Designing a minibinder against a YopX domain protein

The target is a bacterial YopX protein domain-containing protein.

Target sequence: MRLNEFRVYCEFEINGRLEKCMESPASWFLLTQAGTLLSYGPLEMPQPLGKKYKKAIPLFYTGLKDKNRKKIFEGDIIEIDDDWESGEGERGVVRWDEKNAMFRLFCYTKYGGEGWFMPENKTWMKLKIIGNIYENPDFIKN

Starting binder sequence: MEEAIEAVLEAFEERVEELLEEYEVPPEYAERYREFMRRTFLNQAREAGSVSELREIKERLLLPAVHDILEQKEKAEAARQ

Backbone model:
């Protein structure tokens, strides 16, 4: 069976404090065919999110793994190895490119440039996940 | 790795019991949380490659559980008003 899994980055309040959580894989959520998140739990049937979550963002699995055999998800930050690319310490964010209907890296150079980069499938296994834009927003320079 | 999974699962279930007791979850609901949390831990543990990852799963699962328990208590109190 093909596994089509997703994470959910979510924010919710506990005792008046905003808490942030990355659920990987997503256990407290179901995703409808139309792409809508529903909340799920031990006491309730799946239902609309309502006010339960301040933020909930589905992040899809690309079907590819990095050099440490970790699954690569949408929103992941990938560090590009200097010895096979022209840019030093370049980082990219895994994004769905709607124009081309594929997952690609949106890269930021240390010189302020930015743009799409598409490694070949075999190249993804040579890259390293270093974080994601929701837990590590500072890993991406503007 | 099976032995590590069983050990961390046992620790995880102890933490779940402490949580259910702390928040005074009624017995009929507590069993649903136990089953849900156990199943969810084991499902995520399949992908773990180290004891460190198993411990991260344990910690990640407790926070949403607290959130859900508190939400259910709030709903129950609102229904009495």
């Amino acid at each position: 069976m093909r596994l089509n899994e997703f994470r959910v980055y979510c924010e919710f309040e506990i005792n008046g404090r905003l808490e942030k959580c990355m659920e990987s894989p997503a256990s407290w959520f179901l995703l409808t065919q139309a792409g809508t998140l529903l909340s799920y739990g031990p006491l309730e049937m799946p239902q609309p999110l309502g006010k339960k979550y301040k933020k909930a963002i589905p992040l899809f699995y690309t079907g590819l793994k990095d050099k440490n055999r970790k699954k690569i998800f949408e929103g992941d930050i990938i560090e590009i190895d200097d010895d096979w690319e022209s840019g030093e310490g370049e980082r990219g964010v895994v994004r769905w490119d709607e124009k081309n209907a594929m997952f690609r890296l949106f890269c930021y150079t240390k010189y302020g440039g930015e743009g799409w980069f598409m490694p070949e499938n075999k190249t993804w296994m040579k890259l390293k996940i270093i974080g994601n834009i929701y837990e590590n927003p500072d890993f991406i320079k503007n | 790795m099976e032995e590590a999974i069983e050990a961390v699962l046992e620790a995880f279930e102890e933490r779940v019991e402490e949580l259910l007791e702390e928040y005074e979850v009624p017995p009929e609901y507590a069993e649903r949380y136990r089953e849900f949390m156990r199943r969810t831990f084991l499902n995520q543990a399949r992908e773990a490659g180290s004891v460190s990852e198993l411990r991260e799963i344990k910690e990640r699962l407790l926070l949403p559980a607290v959130h859900d328990i508190l939400e259910q208590k709030e709903k129950a109190e609102a229904a009495r008003q």

All structures and binding outcomes here are computed predictions, not measurements.

1. The edits R60->K, V66->L, D68->E and Q72->H, all in binder helix 3, rank far worse than the starting design. Originally R60 grazes target C21, M22 and S24, V66 touches target I14, D68 lies against target W28, and Q72 rests on target L43 and hydrogen-bonds to E44. The variant cannot be placed reliably on the target, so no single edit can be blamed.

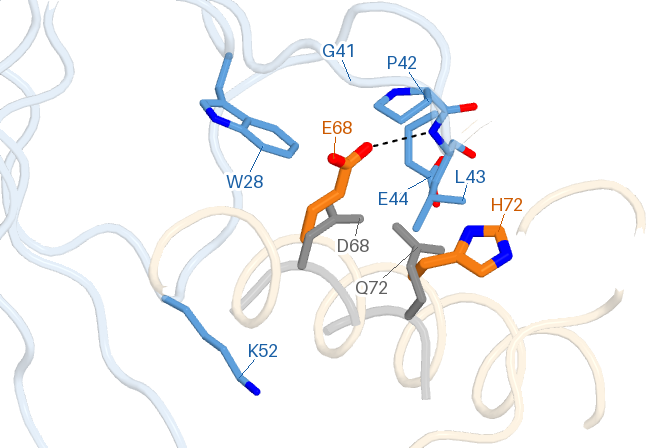
D68->E and Q72->H near target W28, L43 and E44, with old side chains in gray, new ones in orange and target residues in blue. In every panel, a dashed line is a polar contact in that particular model; the text counts only contacts that most of the models share.

2. With F36->W in helix 2 and H67->N in helix 3, the design ranks about the same. The larger W36 covers the same patch as phenylalanine: target W28, Y40, G41 and P42. N67 keeps target F12 but gives up histidine's contacts with I14, K52 and Y53. The starting design remains the best design so far.

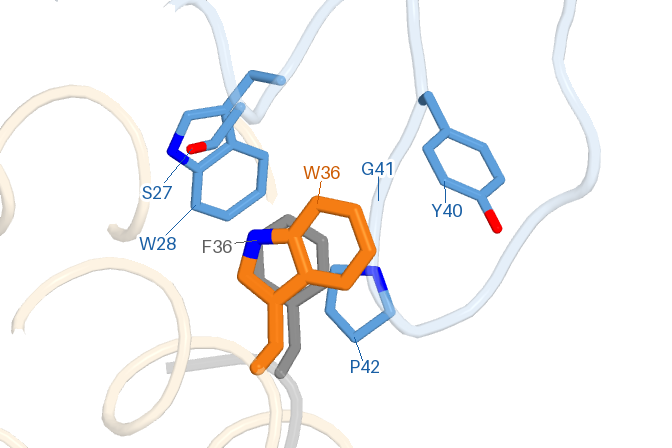
F36->W beside target W28, Y40, G41 and P42.

3. Combining F36->W with G49->Q, in the loop before helix 3, and E71->Y, in that helix, ranks worse. Beforehand, G49 has no lasting target contact and E71 lies against target K52. The new binding arrangement is uncertain, so contacts do not explain the decline.

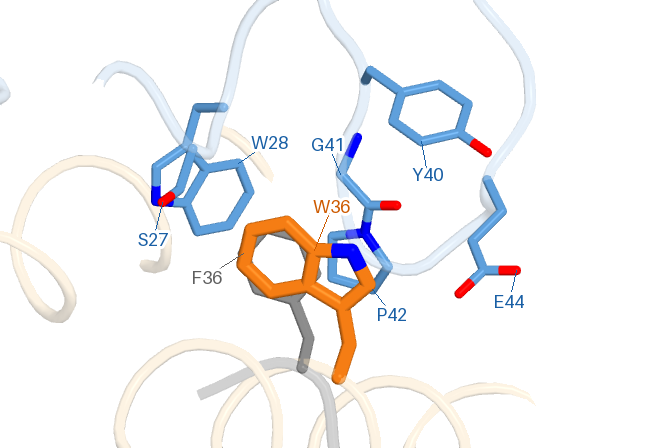
F36->W with target S27, W28, Y40 and P42.

4. F36->V and R60->E rank far worse, and the complex cannot be modelled with confidence. Valine is probably too short to span the surface from target W28 to P42, while glutamate reverses a charge near target C21, M22 and S24. Either could contribute.

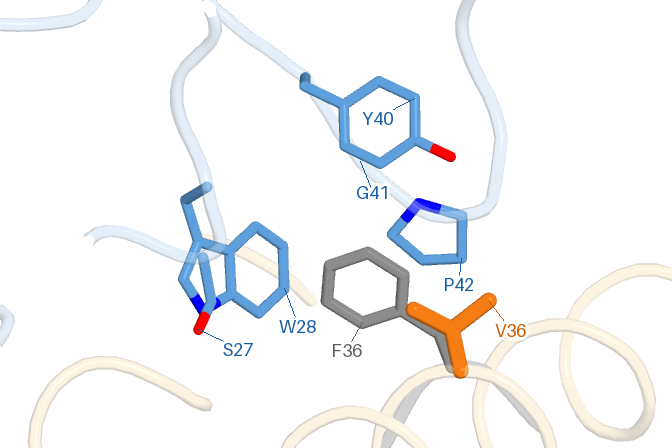
F36->V, laid onto the earlier design's pose, beside target W28, Y40 and P42.

5. The pair G49->Q and P64->M ranks better and becomes the best design so far. Q49 gives the loop a hydrogen bond to the backbone of target N68 and a contact with K70. In helix 3, P64 touches only target C21 and W28, whereas M64 also reaches F12, E23 and F29. A long, flexible, nonpolar side chain plausibly suits this largely aromatic pocket, and removing proline may steady the helix. Binder Q44 also gains a hydrogen bond to target E23. The two edits' contributions cannot be separated.

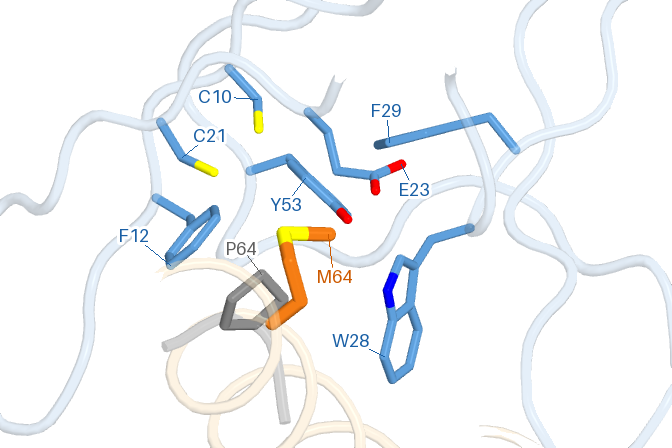
P64->M among target F12, C21, E23, W28 and F29.

6. A trial of M64->R, H67->F and L70->Q, all in helix 3, ranks worse. R64 forms a salt bridge with target E23 and a hydrogen bond to Y53, but loses methionine's contacts with F12, C21 and F29. F67 keeps histidine's partners and adds target K52, while Q70 swaps glancing contacts for a hydrogen bond to target N15. The new polar bonds may not repay the loss of nonpolar packing.

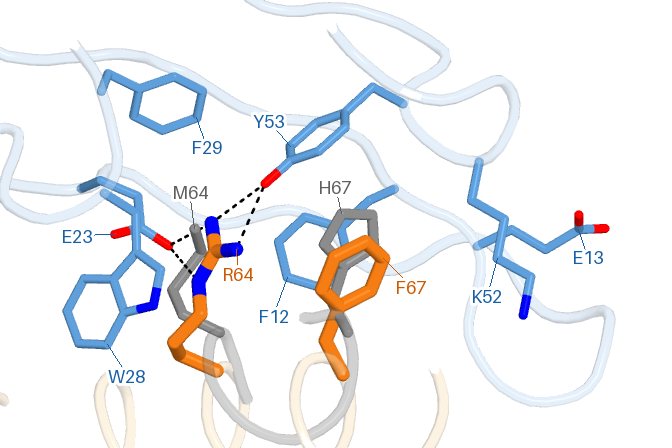
M64->R and H67->F near target F12, E23, W28 and Y53.

7. Together, L63->S, M64->Q and H67->N rank far worse. All three original helix 3 residues touch target F12, and L63 also meets I14 and E19. No dependable placement emerges, but making this whole stretch more polar probably leaves the target's hydrophobic surface poorly covered.

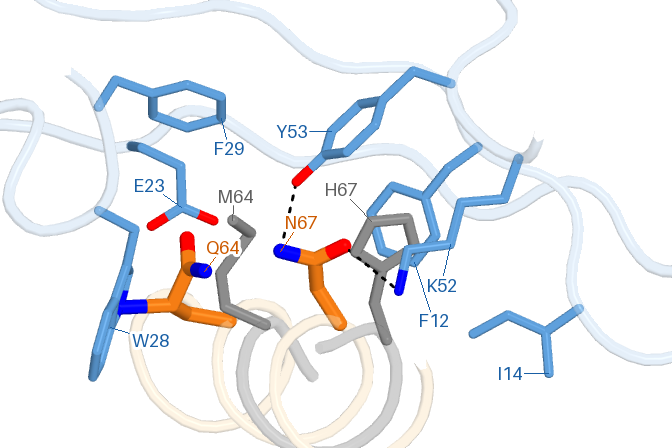
M64->Q and H67->N near target F12, I14, W28 and Y53.

8. The design ranks far worse with R32->Y in helix 2 and L61->V, L63->H and M64->L in helix 3. Before the edits, R32 touches target L43, L61 brushes target E23 and W28, and L63 and M64 share target F12. The variant's position is unresolved. Leucine keeps position 64 nonpolar, though its branched shape may fit less well, and the other edits could equally be responsible.

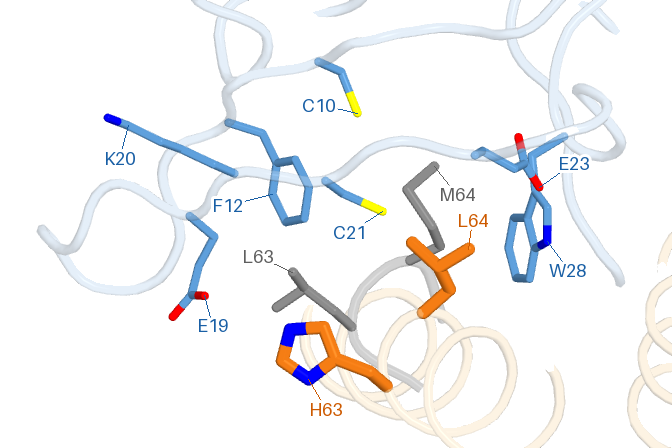
M64->L and L63->H near target F12, E19, C21 and W28.

9. F36->L with Q49->L ranks far worse, with no trustworthy model of the complex. The first edit removes the aromatic ring lying on target W28, G41 and P42. The second removes the amide that hydrogen-bonds to the backbone of target N68. Nonpolar bulk may be an inadequate substitute at either site.

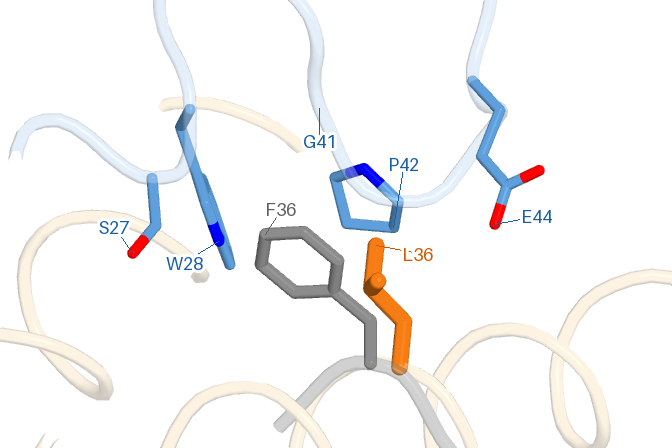
F36->L beside target W28, G41 and P42.

10. Next, Q49->E and M64->Q rank far worse, and how the variant sits is unclear. Glutamate cannot donate the hydrogen bond that glutamine can offer the backbone of target N68. Glutamine at 64 is about as long as methionine, but brings a polar tip to target F12, W28 and F29. Both residues introduced in trial 5 change, so either loss could matter.

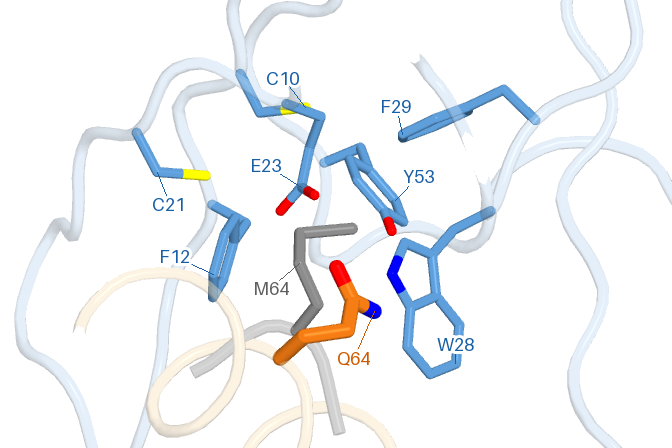
M64->Q among target F12, C21, W28 and F29.

11. F36->Y in helix 2, joined by R60->Y, A65->K and H67->F in helix 3, ranks far worse. In the best design so far, R60 hydrogen-bonds to the backbone of target M22 and S24, and the small A65 sits against target W28. Lysine might crowd that ring, which F36 also touches. Without a reliable structure, this remains conjecture.

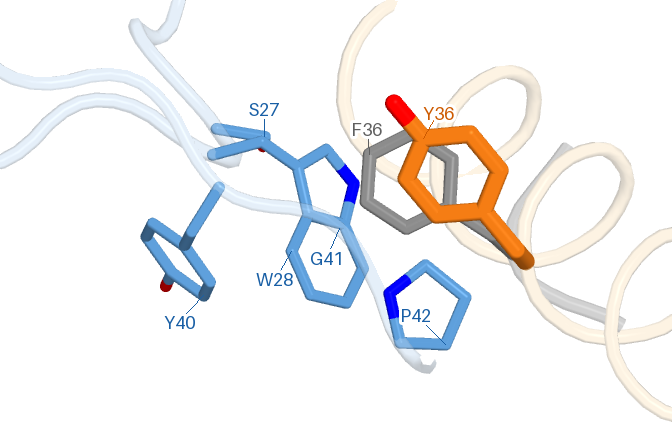
F36->Y beside target W28, Y40, G41 and P42.

12. The helix 2 edits R32->I and E47->K rank worse. I32 keeps target L43 and adds P42. E47 forms a salt bridge with target K71, despite lying near the like-charged target E5, whereas K47 puts a positive charge beside K71. Neighbouring binder Q49 also loses its hold on target N68 and K70. The charge reversal is a plausible cause, though it is not tested alone.

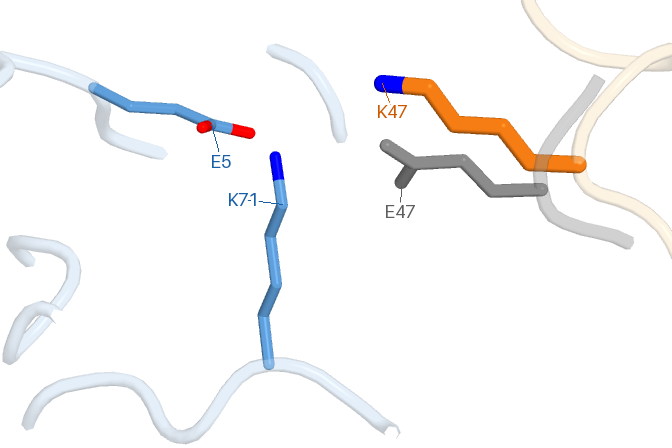
E47->K near target E5 and K71.

13. With Q44->Y in helix 2 and V66->I in helix 3, the design ranks far worse. Y44 preserves glutamine's hydrogen bonds to target E23 and the P25 backbone, loses the one to S27, and lies against E23, S24 and P25. I66 touches target I14, as valine does. Binder M64 loses target E23, but such modest changes do not explain so large a fall.

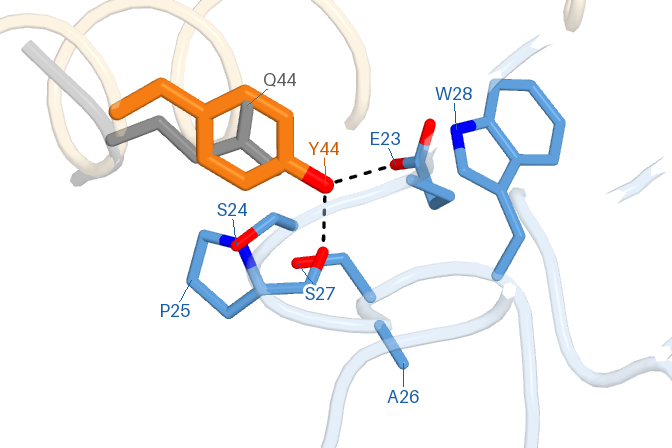
Q44->Y beside target E23, S24, P25 and S27.

14. E47->Q and R60->H leave the ranking essentially unchanged, and the trial 5 design stays the best design so far. Q47 loses the salt bridge but still touches target K71, and a hydrogen bond to target E5 replaces the like-charge encounter. H60 retains target C21 and the bond to the M22 backbone, losing that to S24. The salt bridge therefore appears dispensable in this combination.

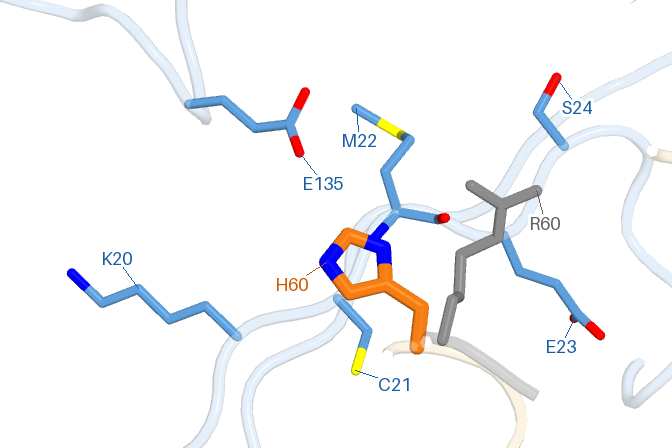
R60->H beside target C21, M22 and S24.

15. The combination F36->W, T40->V and H67->N ranks better, and all three edits are carried forward. W36 adds target Y40 to the patch that F36 covers in this design. One turn along helix 2, V40 rests on target S27, which threonine only skims. N67 keeps target F12 but loses I14 and Y53. Since F36->W with H67->N is neutral in trial 2, valine is a tempting explanation, but the design now also carries Q49 and M64.

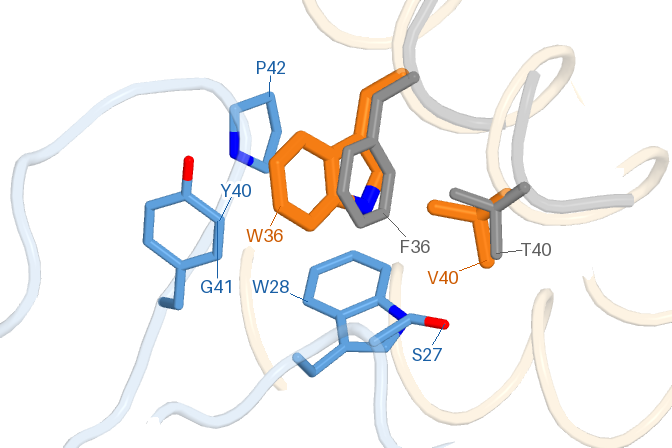
F36->W and T40->V beside target S27, W28, Y40 and P42.

16. In helix 2, Y33->F and E47->R rank worse. F33 keeps target P42 but loses L43. R47 gains a salt bridge with target E5 and touches P25, yet places a positive charge near K71. As in trial 12, binder Q49 loses its bond to the backbone of target N68, which suggests that a basic residue at 47 unsettles this edge of the interface.

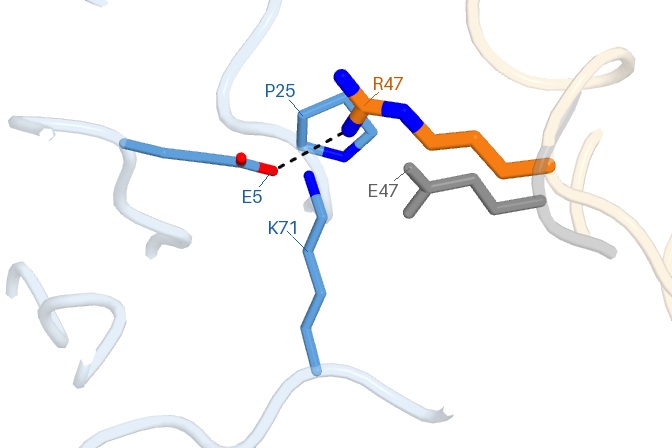
E47->R near target E5, P25 and K71.

17. Y29->N and M37->D in helix 2, with V66->L and E71->Y in helix 3, rank better and are kept. N29, L66 and Y71 retain their predecessors' target partners, L43, I14 and K52 respectively, while D37 has less contact with target W28 than methionine. Binder L63 gains target C21, but Q44 and R60 each lose a hydrogen bond, so contacts do not clearly explain the gain. V66->L and E71->Y also appear in trials 1 and 3, showing that an edit in a losing combination can still belong in an improved design.

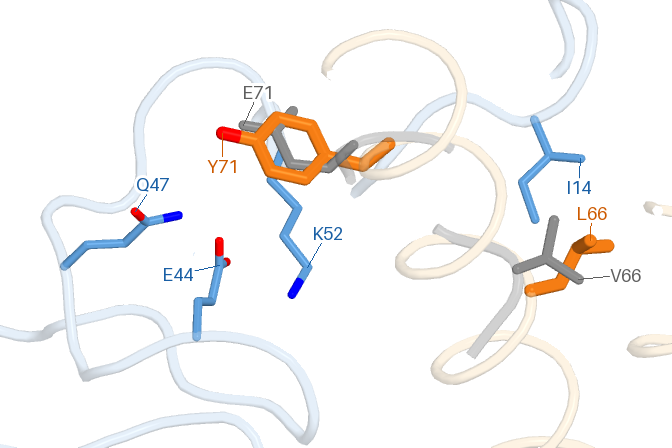
E71->Y and V66->L near target K52 and I14.

The trial 17 design is the best overall and ranks far better than the start, with a confidently predicted interface. It carries Y29->N, F36->W, M37->D, T40->V, G49->Q, P64->M, V66->L, H67->N and E71->Y.

Final binder sequence: MEEAIEAVLEAFEERVEELLEEYEVPPENAERYREWDRRVFLNQAREAQSVSELREIKERLLLMALNDILYQKEKAEAARQ

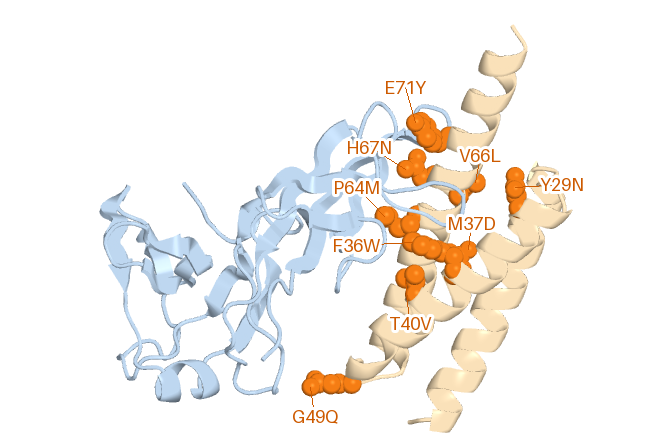
The final complex, with the target in pale blue, the binder in pale orange and side chains that differ from the start as orange spheres.

The predictions favor a binder that covers the nonpolar surfaces on either side of target W28. On helix 3, that means methionine at 64, reaching target C10, F12, C21, W28, F29 and Y53, supported by leucine at 63 and valine or leucine at 66 against target I14. On helix 2, it means tryptophan or phenylalanine at 36 over target W28, Y40, G41 and P42, with Y33 on target P42 and L43 and V40 on target S27. Position 67 accepts histidine or asparagine beside target F12.

Around this core, the predictions favor polar partners: glutamine at 44 for target E23 and the P25 backbone, glutamine at 49 for the target N68 backbone, and arginine or histidine at 60 for the target M22 backbone. Position 47 suits glutamate or glutamine beside target K71. Modelled salt bridges also join binder E53, D68 and K75 to target K70, K52 and E44 respectively.

The predictions argue against polar replacements at 63 and 64, aliphatic residues at 36, positive charge at 47, and the pairing of Y44 with I66. Every trial combines edits, so these preferences are inferences about individual positions, each still to be tested alone.